# Mutations in a nanobody designed against an HPt domain-containing protein

The target was an HPt domain-containing protein from *Aurantimonas manganoxydans*.

Target sequence: MVSLAHSLPDDAFPPAGEGALRSPSGQRPIDLVHLARQTAGDRSLEREVLGLFVRHLQLVGVRLETAGGLELRQIAHTLKGACRNVGAFPLADAAEASERSGFDAASLAALRAEVDETLGFVTRLAR

Starting nanobody, numbered sequentially rather than by an antibody scheme: QVQLQESGGGLVQAGGSLRLSCAASGHSLLIFLHGWFRQAPGKEREFVGAITRDDGSTSYADSVKDRFTISRDNAKNTVYLEMNNLKPEDTAVYYCAAGLIGLWDAENPDAYQYWGQGTQVTVSS

This is the structural model for those sequences.
Amino acid sequence: MVSLAHSLPDDAFPPAGEGALRSPSGQRPIDLVHLARQTAGDRSLEREVLGLFVRHLQLVGVRLETAGGLELRQIAHTLKGACRNVGAFPLADAAEASERSGFDAASLAALRAEVDETLGFVTRLAR
Amino acid sequence: QVQLQESGGGLVQAGGSLRLSCAASGHSLLIFLHGWFRQAPGKEREFVGAITRDDGSTSYADSVKDRFTISRDNAKNTVYLEMNNLKPEDTAVYYCAAGLIGLWDAENPDAYQYWGQGTQVTVSS
Repeated sequence: MVSLAHSLPDDAFPPAGEGALRSPSGQRPIDLVHLARQTAGDRSLEREVLGLFVRHLQLVGVRLETAGGLELRQIAHTLKGACRNVGAFPLADAAEASERSGFDAASLAALRAEVDETLGFVTRLAR
Repeated sequence: QVQLQESGGGLVQAGGSLRLSCAASGHSLLIFLHGWFRQAPGKEREFVGAITRDDGSTSYADSVKDRFTISRDNAKNTVYLEMNNLKPEDTAVYYCAAGLIGLWDAENPDAYQYWGQGTQVTVSS
């Protein structure tokens, strides 16, 4: 079954125009209730925060291509904090998992994938 | 939005100590990164140091390492810059800054969306 829609819980098959896709983690990339609480419902502040987060994720994506050693630890640390602030918890968990594994190849591949998925999600929210 | 107010500046003799305060108000719960910058007359603004909200990690410019310490009092929404062993070259206007999200470069002023008015520190020889 190509389309795979059968039972439709909130995080399953996204409706047209929503942007939520199934992720490897099985969770939405950003907890939007958390973000709304952090911004106290201020839509202008929410847009500012999400715009900054997009730029942060774009930079991380570029740096992860070449980073190692201390730089990689710094990237993961700052990414983890930024993600927890905006509610990008699967990505925060992926960054923490990479730190715990000592940045092994499997965890870095998962981290890069989660960065891409989260960036795609936020970009679709701004449509 | 967010307002920042520095205090604690003044005149001090070389070798002395001074503590600056930066009180945040408004949507201060969203401040992820607090930074300190300084600008001496006729010079470009330079990074002094920064502290993160999540775990209190700090970073410092090489020129102030081991002499300056940044700390945070979350209950007061206040960040401090303790300056020890002050030198005449530390004379500057000191600015508190706040960033809402993540670090791609804490030394870059563009990482910070809000700035205080500045407080003068003068170190006499």

All structures and changes in binding described here were predicted by computation, not measured.

## 1. I101V

The CDR3 mutation I101V was predicted to leave binding essentially unchanged, so the starting design remained the template, the best design so far. I101 packed against target L52, and valine kept this contact while also touching target F53. The smaller branched side chain appeared to suit this hydrophobic helix face equally well.

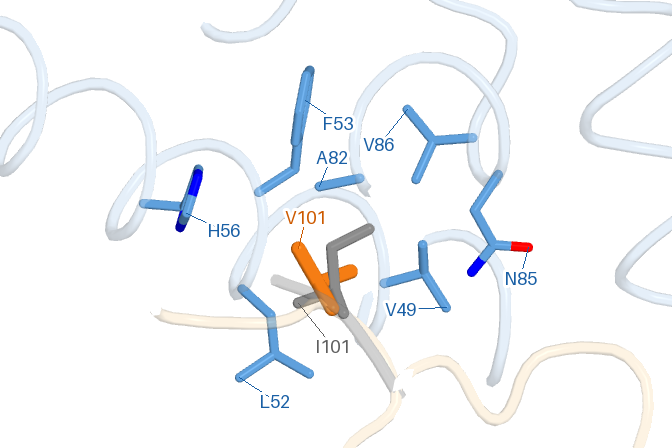
I101V near target L52, F53 and H56, with the old side chain in gray, the new one in orange and target residues in blue. Throughout, dashed lines are the polar contacts of just the one model drawn; a bond that most other predictions lack is treated as absent in the text.

## 2. Q113I

Q113I, also in CDR3, was predicted to weaken binding and was not kept. Q113 lay against target L52, which might seem to invite a hydrophobic replacement. The variant could not be placed reliably on the target, however, so its contacts offered no explanation. The position may need glutamine's flexibility or polar tip.

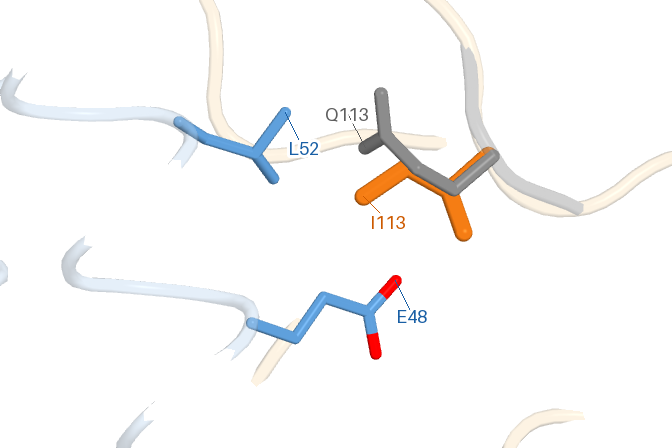
Q113I beside target E48 and L52, with the variant overlaid on the template's pose.

## 3. H27T and Q113L

Together, H27T in CDR1 and Q113L in CDR3 were predicted to destabilize the complex, and both were discarded. In the template, H27 rested on target L45 and Q113 on target L52. The variant's binding mode was uncertain and neither mutation could be singled out, although the result echoed the earlier aliphatic substitution at 113.

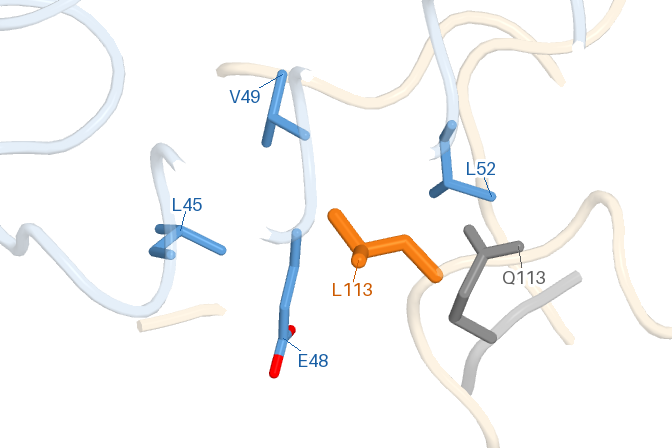
Q113L near target L45, E48, V49 and L52.

## 4. L30I

With L30I in CDR1, the nanobody was predicted to bind more tightly, and this variant became the template. L30 had packed against target Q38, T39 and L45. Isoleucine retained these contacts and extended them to target V49, N85 and V86. Its backbone also formed hydrogen bonds with target N85 and the backbone of target Q38.

Elsewhere in the nanobody, L29 gained a backbone hydrogen bond to target Q38, D54 came against target G81, and H27 shifted from target L45 to A40. Leucine and isoleucine are the same size, so the benefit probably came from shape: branching closer to the backbone may have seated CDR1 where it could both pack and hydrogen bond.

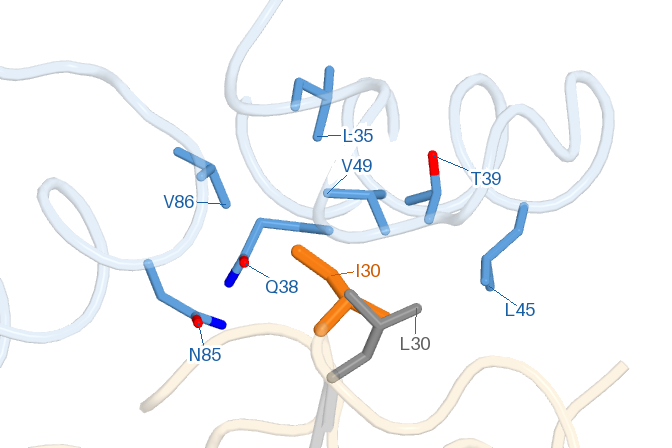
L30I among target Q38, T39, L45, V49, N85 and V86.

## 5. R53S

Predicted binding was about the same after R53S in CDR2, and the template was retained. R53 had been modelled with a hydrogen bond to target N85, whereas serine made no consistent contact. Nanobody H27 also lost its contact with target A40. The arginine's bond apparently contributed little, as is common when a flexible polar side chain can interact with water instead.

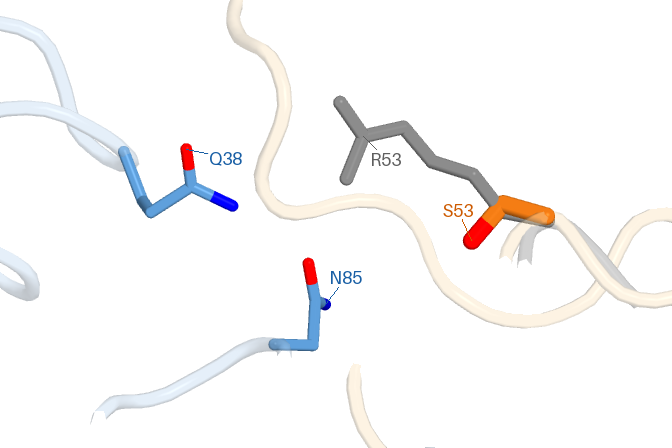
R53S near target Q38 and N85.

## 6. D55T and W104A

The combination of D55T in CDR2 and W104A in CDR3 was predicted to bind far more weakly and was dropped. D55 had hydrogen bonded to target H77, while W104 spread across target H56, L59, V60, R63 and I75. No dependable arrangement emerged for the variant. Alanine cannot cover the surface that an indole ring does, making W104A a plausible cause, but D55T also removed a charged hydrogen-bond partner and the effects were not separated.

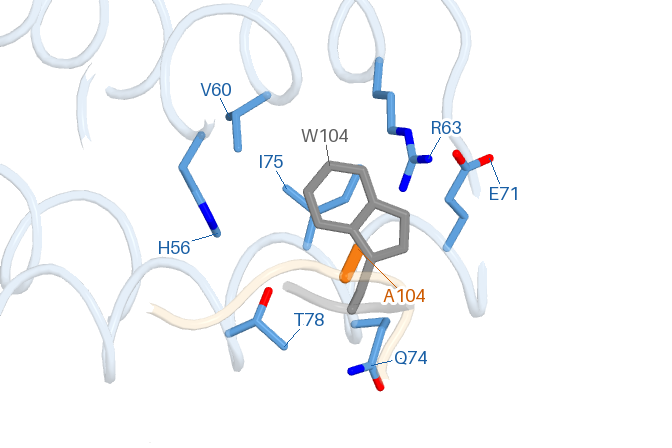
W104A near target H56, V60, R63, Q74 and I75.

## 7. I101F

I101F was predicted to destabilize the complex and was not adopted. In the current template, I101 contacted target L52, F53 and H56, and phenylalanine additionally reached target V49, A82 and V86. Meanwhile, CDR1 was rearranged: I30 lost its hydrogen bond to the backbone of target Q38, L29 no longer packed against Q38, and H27 moved from target A40 to L45.

The ring had entered territory used by nanobody I30, which also touched target V49 and V86. Crowding may therefore have cost more in CDR1 than the extra packing gained in CDR3.

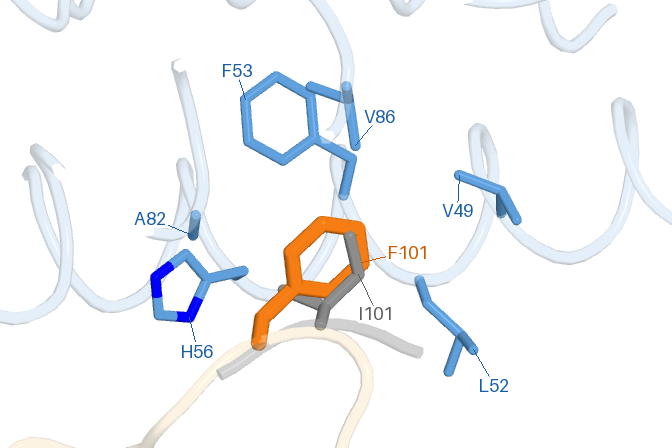
I101F among target V49, L52, F53, H56, A82 and V86.

## 8. G102I

Weaker binding was predicted for G102I in CDR3, so glycine stayed. The backbone hydrogen bond from this position to target H56 survived, and nanobody L103 gained a contact with target R55. However, nanobody I30 lost its backbone bond with target Q38 and its packing on V86, and nanobody W104 lost contact with target R63. The added side chain made no packing contacts of its own and may have displaced its neighbors.

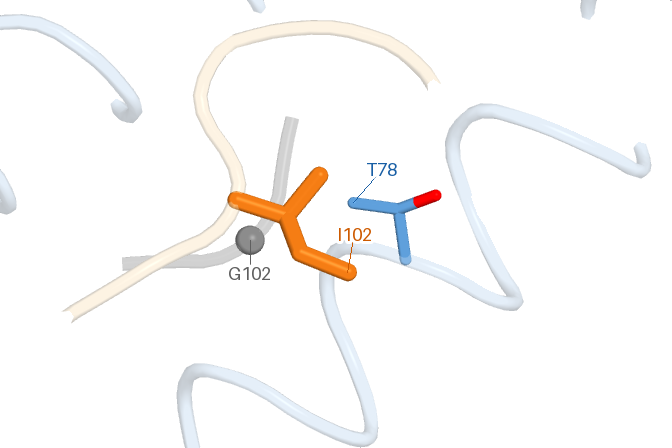
G102I near target T78.

## 9. I101V and L103T

The CDR3 mutations I101V and L103T were jointly predicted to stabilize the complex, and both entered the template. Valine packed against target L52, F53 and H56 just as isoleucine had, and threonine, like leucine before it, only grazed target H56 and T78. The contacts therefore did not explain the gain.

A small polar residue may suit a position that is hardly buried by the target. Still, L103T was not tested alone, and I101V had been neutral only in the starting design, so the improvement could be assigned only to the pair.

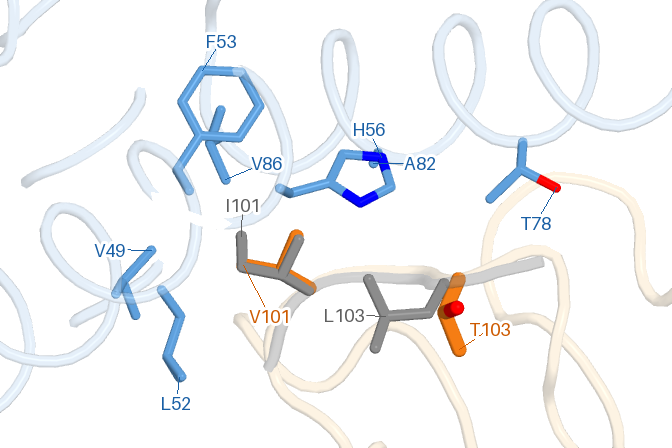
I101V and L103T near target L52, F53, H56 and T78.

## 10. D54E and L100T

A large loss of predicted binding followed D54E in CDR2 and L100T in CDR3, and neither was retained. D54 had rested on target G81, and L100 on target E48, V49 and L52. The variant had no well-defined position on the target. Threonine would provide less hydrophobic cover than leucine, and the longer glutamate might fit poorly against a helix at a glycine, but either or both could have been responsible.

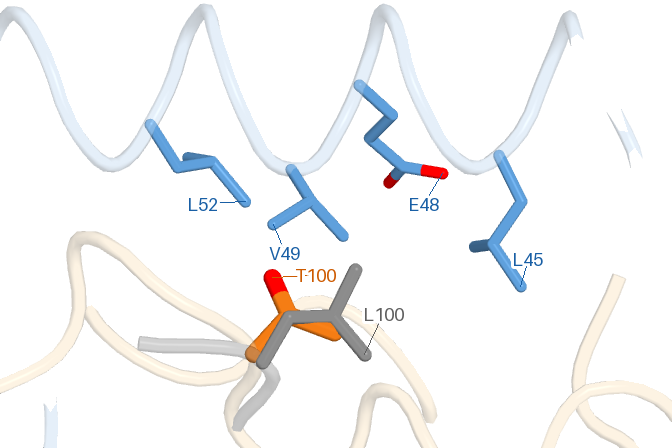
L100T near target L45, E48, V49 and L52, with the variant superimposed on the template's pose.

## 11. G102A

The G102A variant was predicted to bind more weakly, leaving the template unchanged. Alanine preserved the backbone hydrogen bond to target H56, but nanobody W104 lost its contacts with target Q74 and I75. Thus both a methyl group and the larger isoleucine at 102 disturbed the tryptophan's packing. This suggested that the loop needs either the close approach or the backbone geometry that glycine allows.

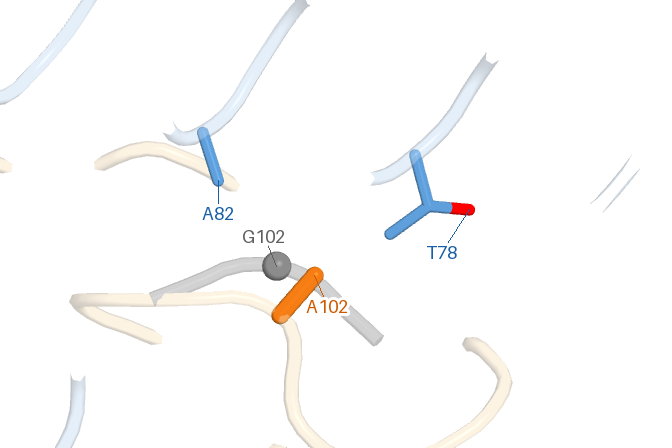
G102A near target T78 and A82.

## 12. D54H

D54H was predicted to make the complex less stable and was set aside. Histidine packed against target G81 as aspartate had, but F32 in the nanobody's CDR1 lost contact with target N85. The bulkier ring may have disturbed the fit along this helix, although loss of the negative charge could also have mattered.

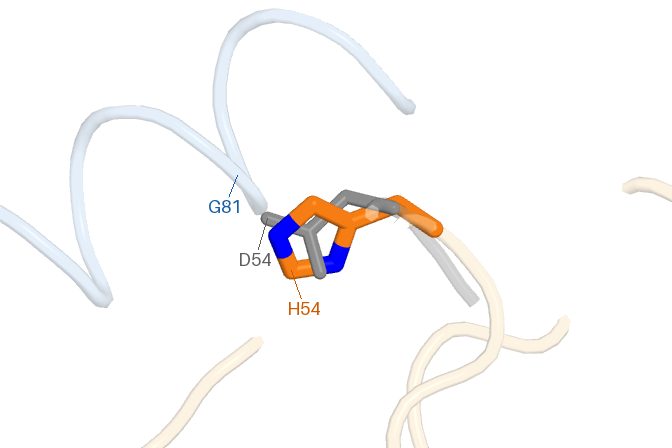
D54H beside target G81.

## 13. T103L and Y114L

Combining T103L and Y114L in CDR3 was predicted to weaken binding greatly, and the variant was rejected. Y114 had hydrogen bonded to target E48. Leucine, whose side chain cannot form that bond, packed against target L52 instead, and the nanobody adopted a different orientation. Position 103 went from marginal contact with target H56 and T78 to no stable contact.

Earlier templates had tolerated L103, which pointed toward the loss of tyrosine as the larger factor, though this was not tested separately.

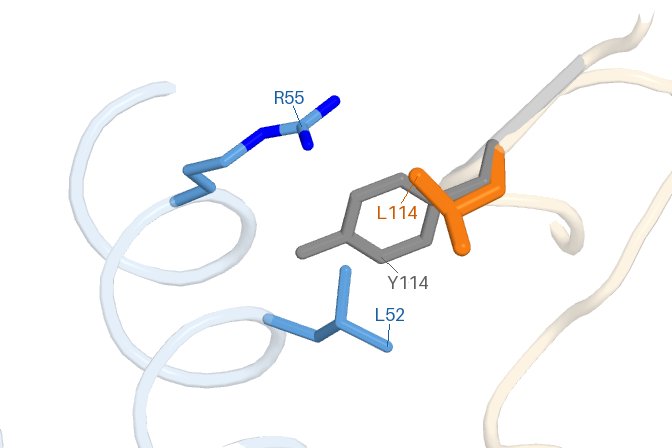
Y114L near target L52 and R55, with the template overlaid on the variant's pose.

## 14. I30S and Q113V

The variant carrying I30S in CDR1 and Q113V in CDR3 was predicted to bind much more weakly and was not carried forward. I30 had packed against target Q38, T39, L45 and V49, with backbone hydrogen bonds to Q38 and N85, while Q113 touched target L52. The modelled complex was too uncertain to interpret. Serine would leave much of the isoleucine's site unfilled, but every variant with an aliphatic residue at 113 had fared poorly, so both mutations may have contributed.

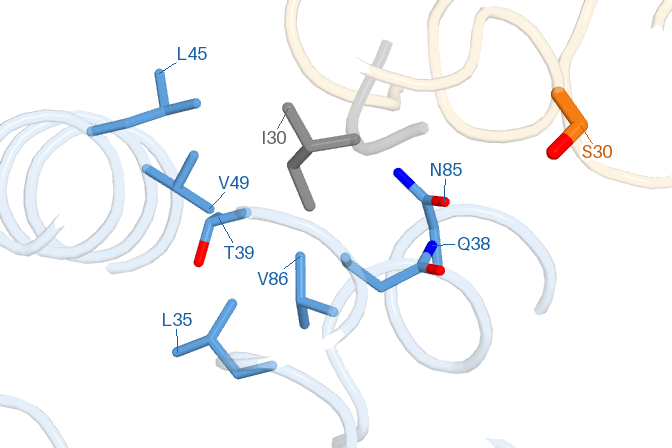
I30S near target Q38, T39, L45, V49 and N85, with the variant placed on the template's pose.

## 15. H27N

H27N in CDR1 was predicted to tighten binding and was incorporated into the template. H27 had packed against target A40, D42 and L45. Asparagine gave up the A40 contact, kept L45 and formed a hydrogen bond with D42. Its amide can donate a hydrogen bond to a carboxylate, and this specific pairing probably suited the target loop better than the histidine's packing alone.

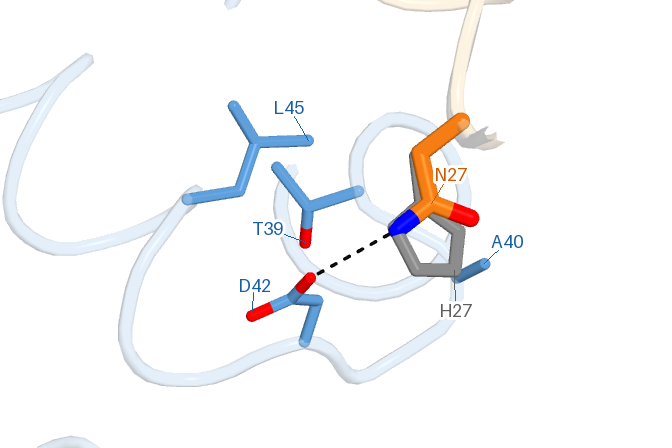
H27N near target T39, A40, D42 and L45.

## Final design

The best design carried H27N, L30I, I101V and L103T. It was predicted to bind far more tightly than the starting nanobody, and its interface was modelled with confidence.

Final sequence: QVQLQESGGGLVQAGGSLRLSCAASGNSLIIFLHGWFRQAPGKEREFVGAITRDDGSTSYADSVKDRFTISRDNAKNTVYLEMNNLKPEDTAVYYCAAGLVGTWDAENPDAYQYWGQGTQVTVSS

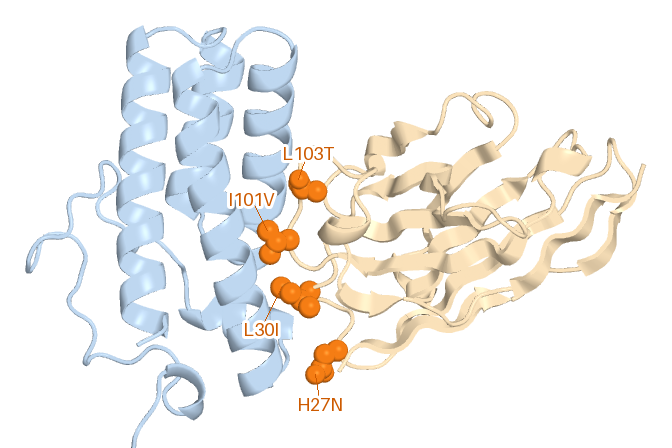
The final complex, with the target in pale blue, the nanobody in pale orange and the side chains that differ from the start as orange spheres.

## What the target favored

The predictions favored closely fitted hydrophobic side chains on the target's helices. In the nanobody, these were isoleucine at 30 against target T39, L45 and V49, and valine or isoleucine at 101 against target L52, F53 and H56. L100 on target V49 and L52, and W104 across the patch from target H56 to I75, also appeared worth preserving, although each was replaced only alongside another mutation. Nanobody F32 covered target G81, A82 and N85 but was never varied.

Polar groups complemented this packing. Asparagine at nanobody position 27 was favored opposite target D42, and the backbones of I30 and G102 bonded to target Q38 and N85, and to H56, respectively. The bonds from nanobody D55 to target H77 and from Y114 to target E48 persisted in the best design, though their individual value was not established. Nanobody R53 appeared dispensable, and threonine was compatible with the peripheral position 103.

The predictions argued against adding a side chain at nanobody G102, placing phenylalanine at 101 or histidine at 54, and replacing Q113 with an aliphatic residue. Extra bulk tended to cost contacts elsewhere, whereas the favored mutations kept or reduced side-chain size.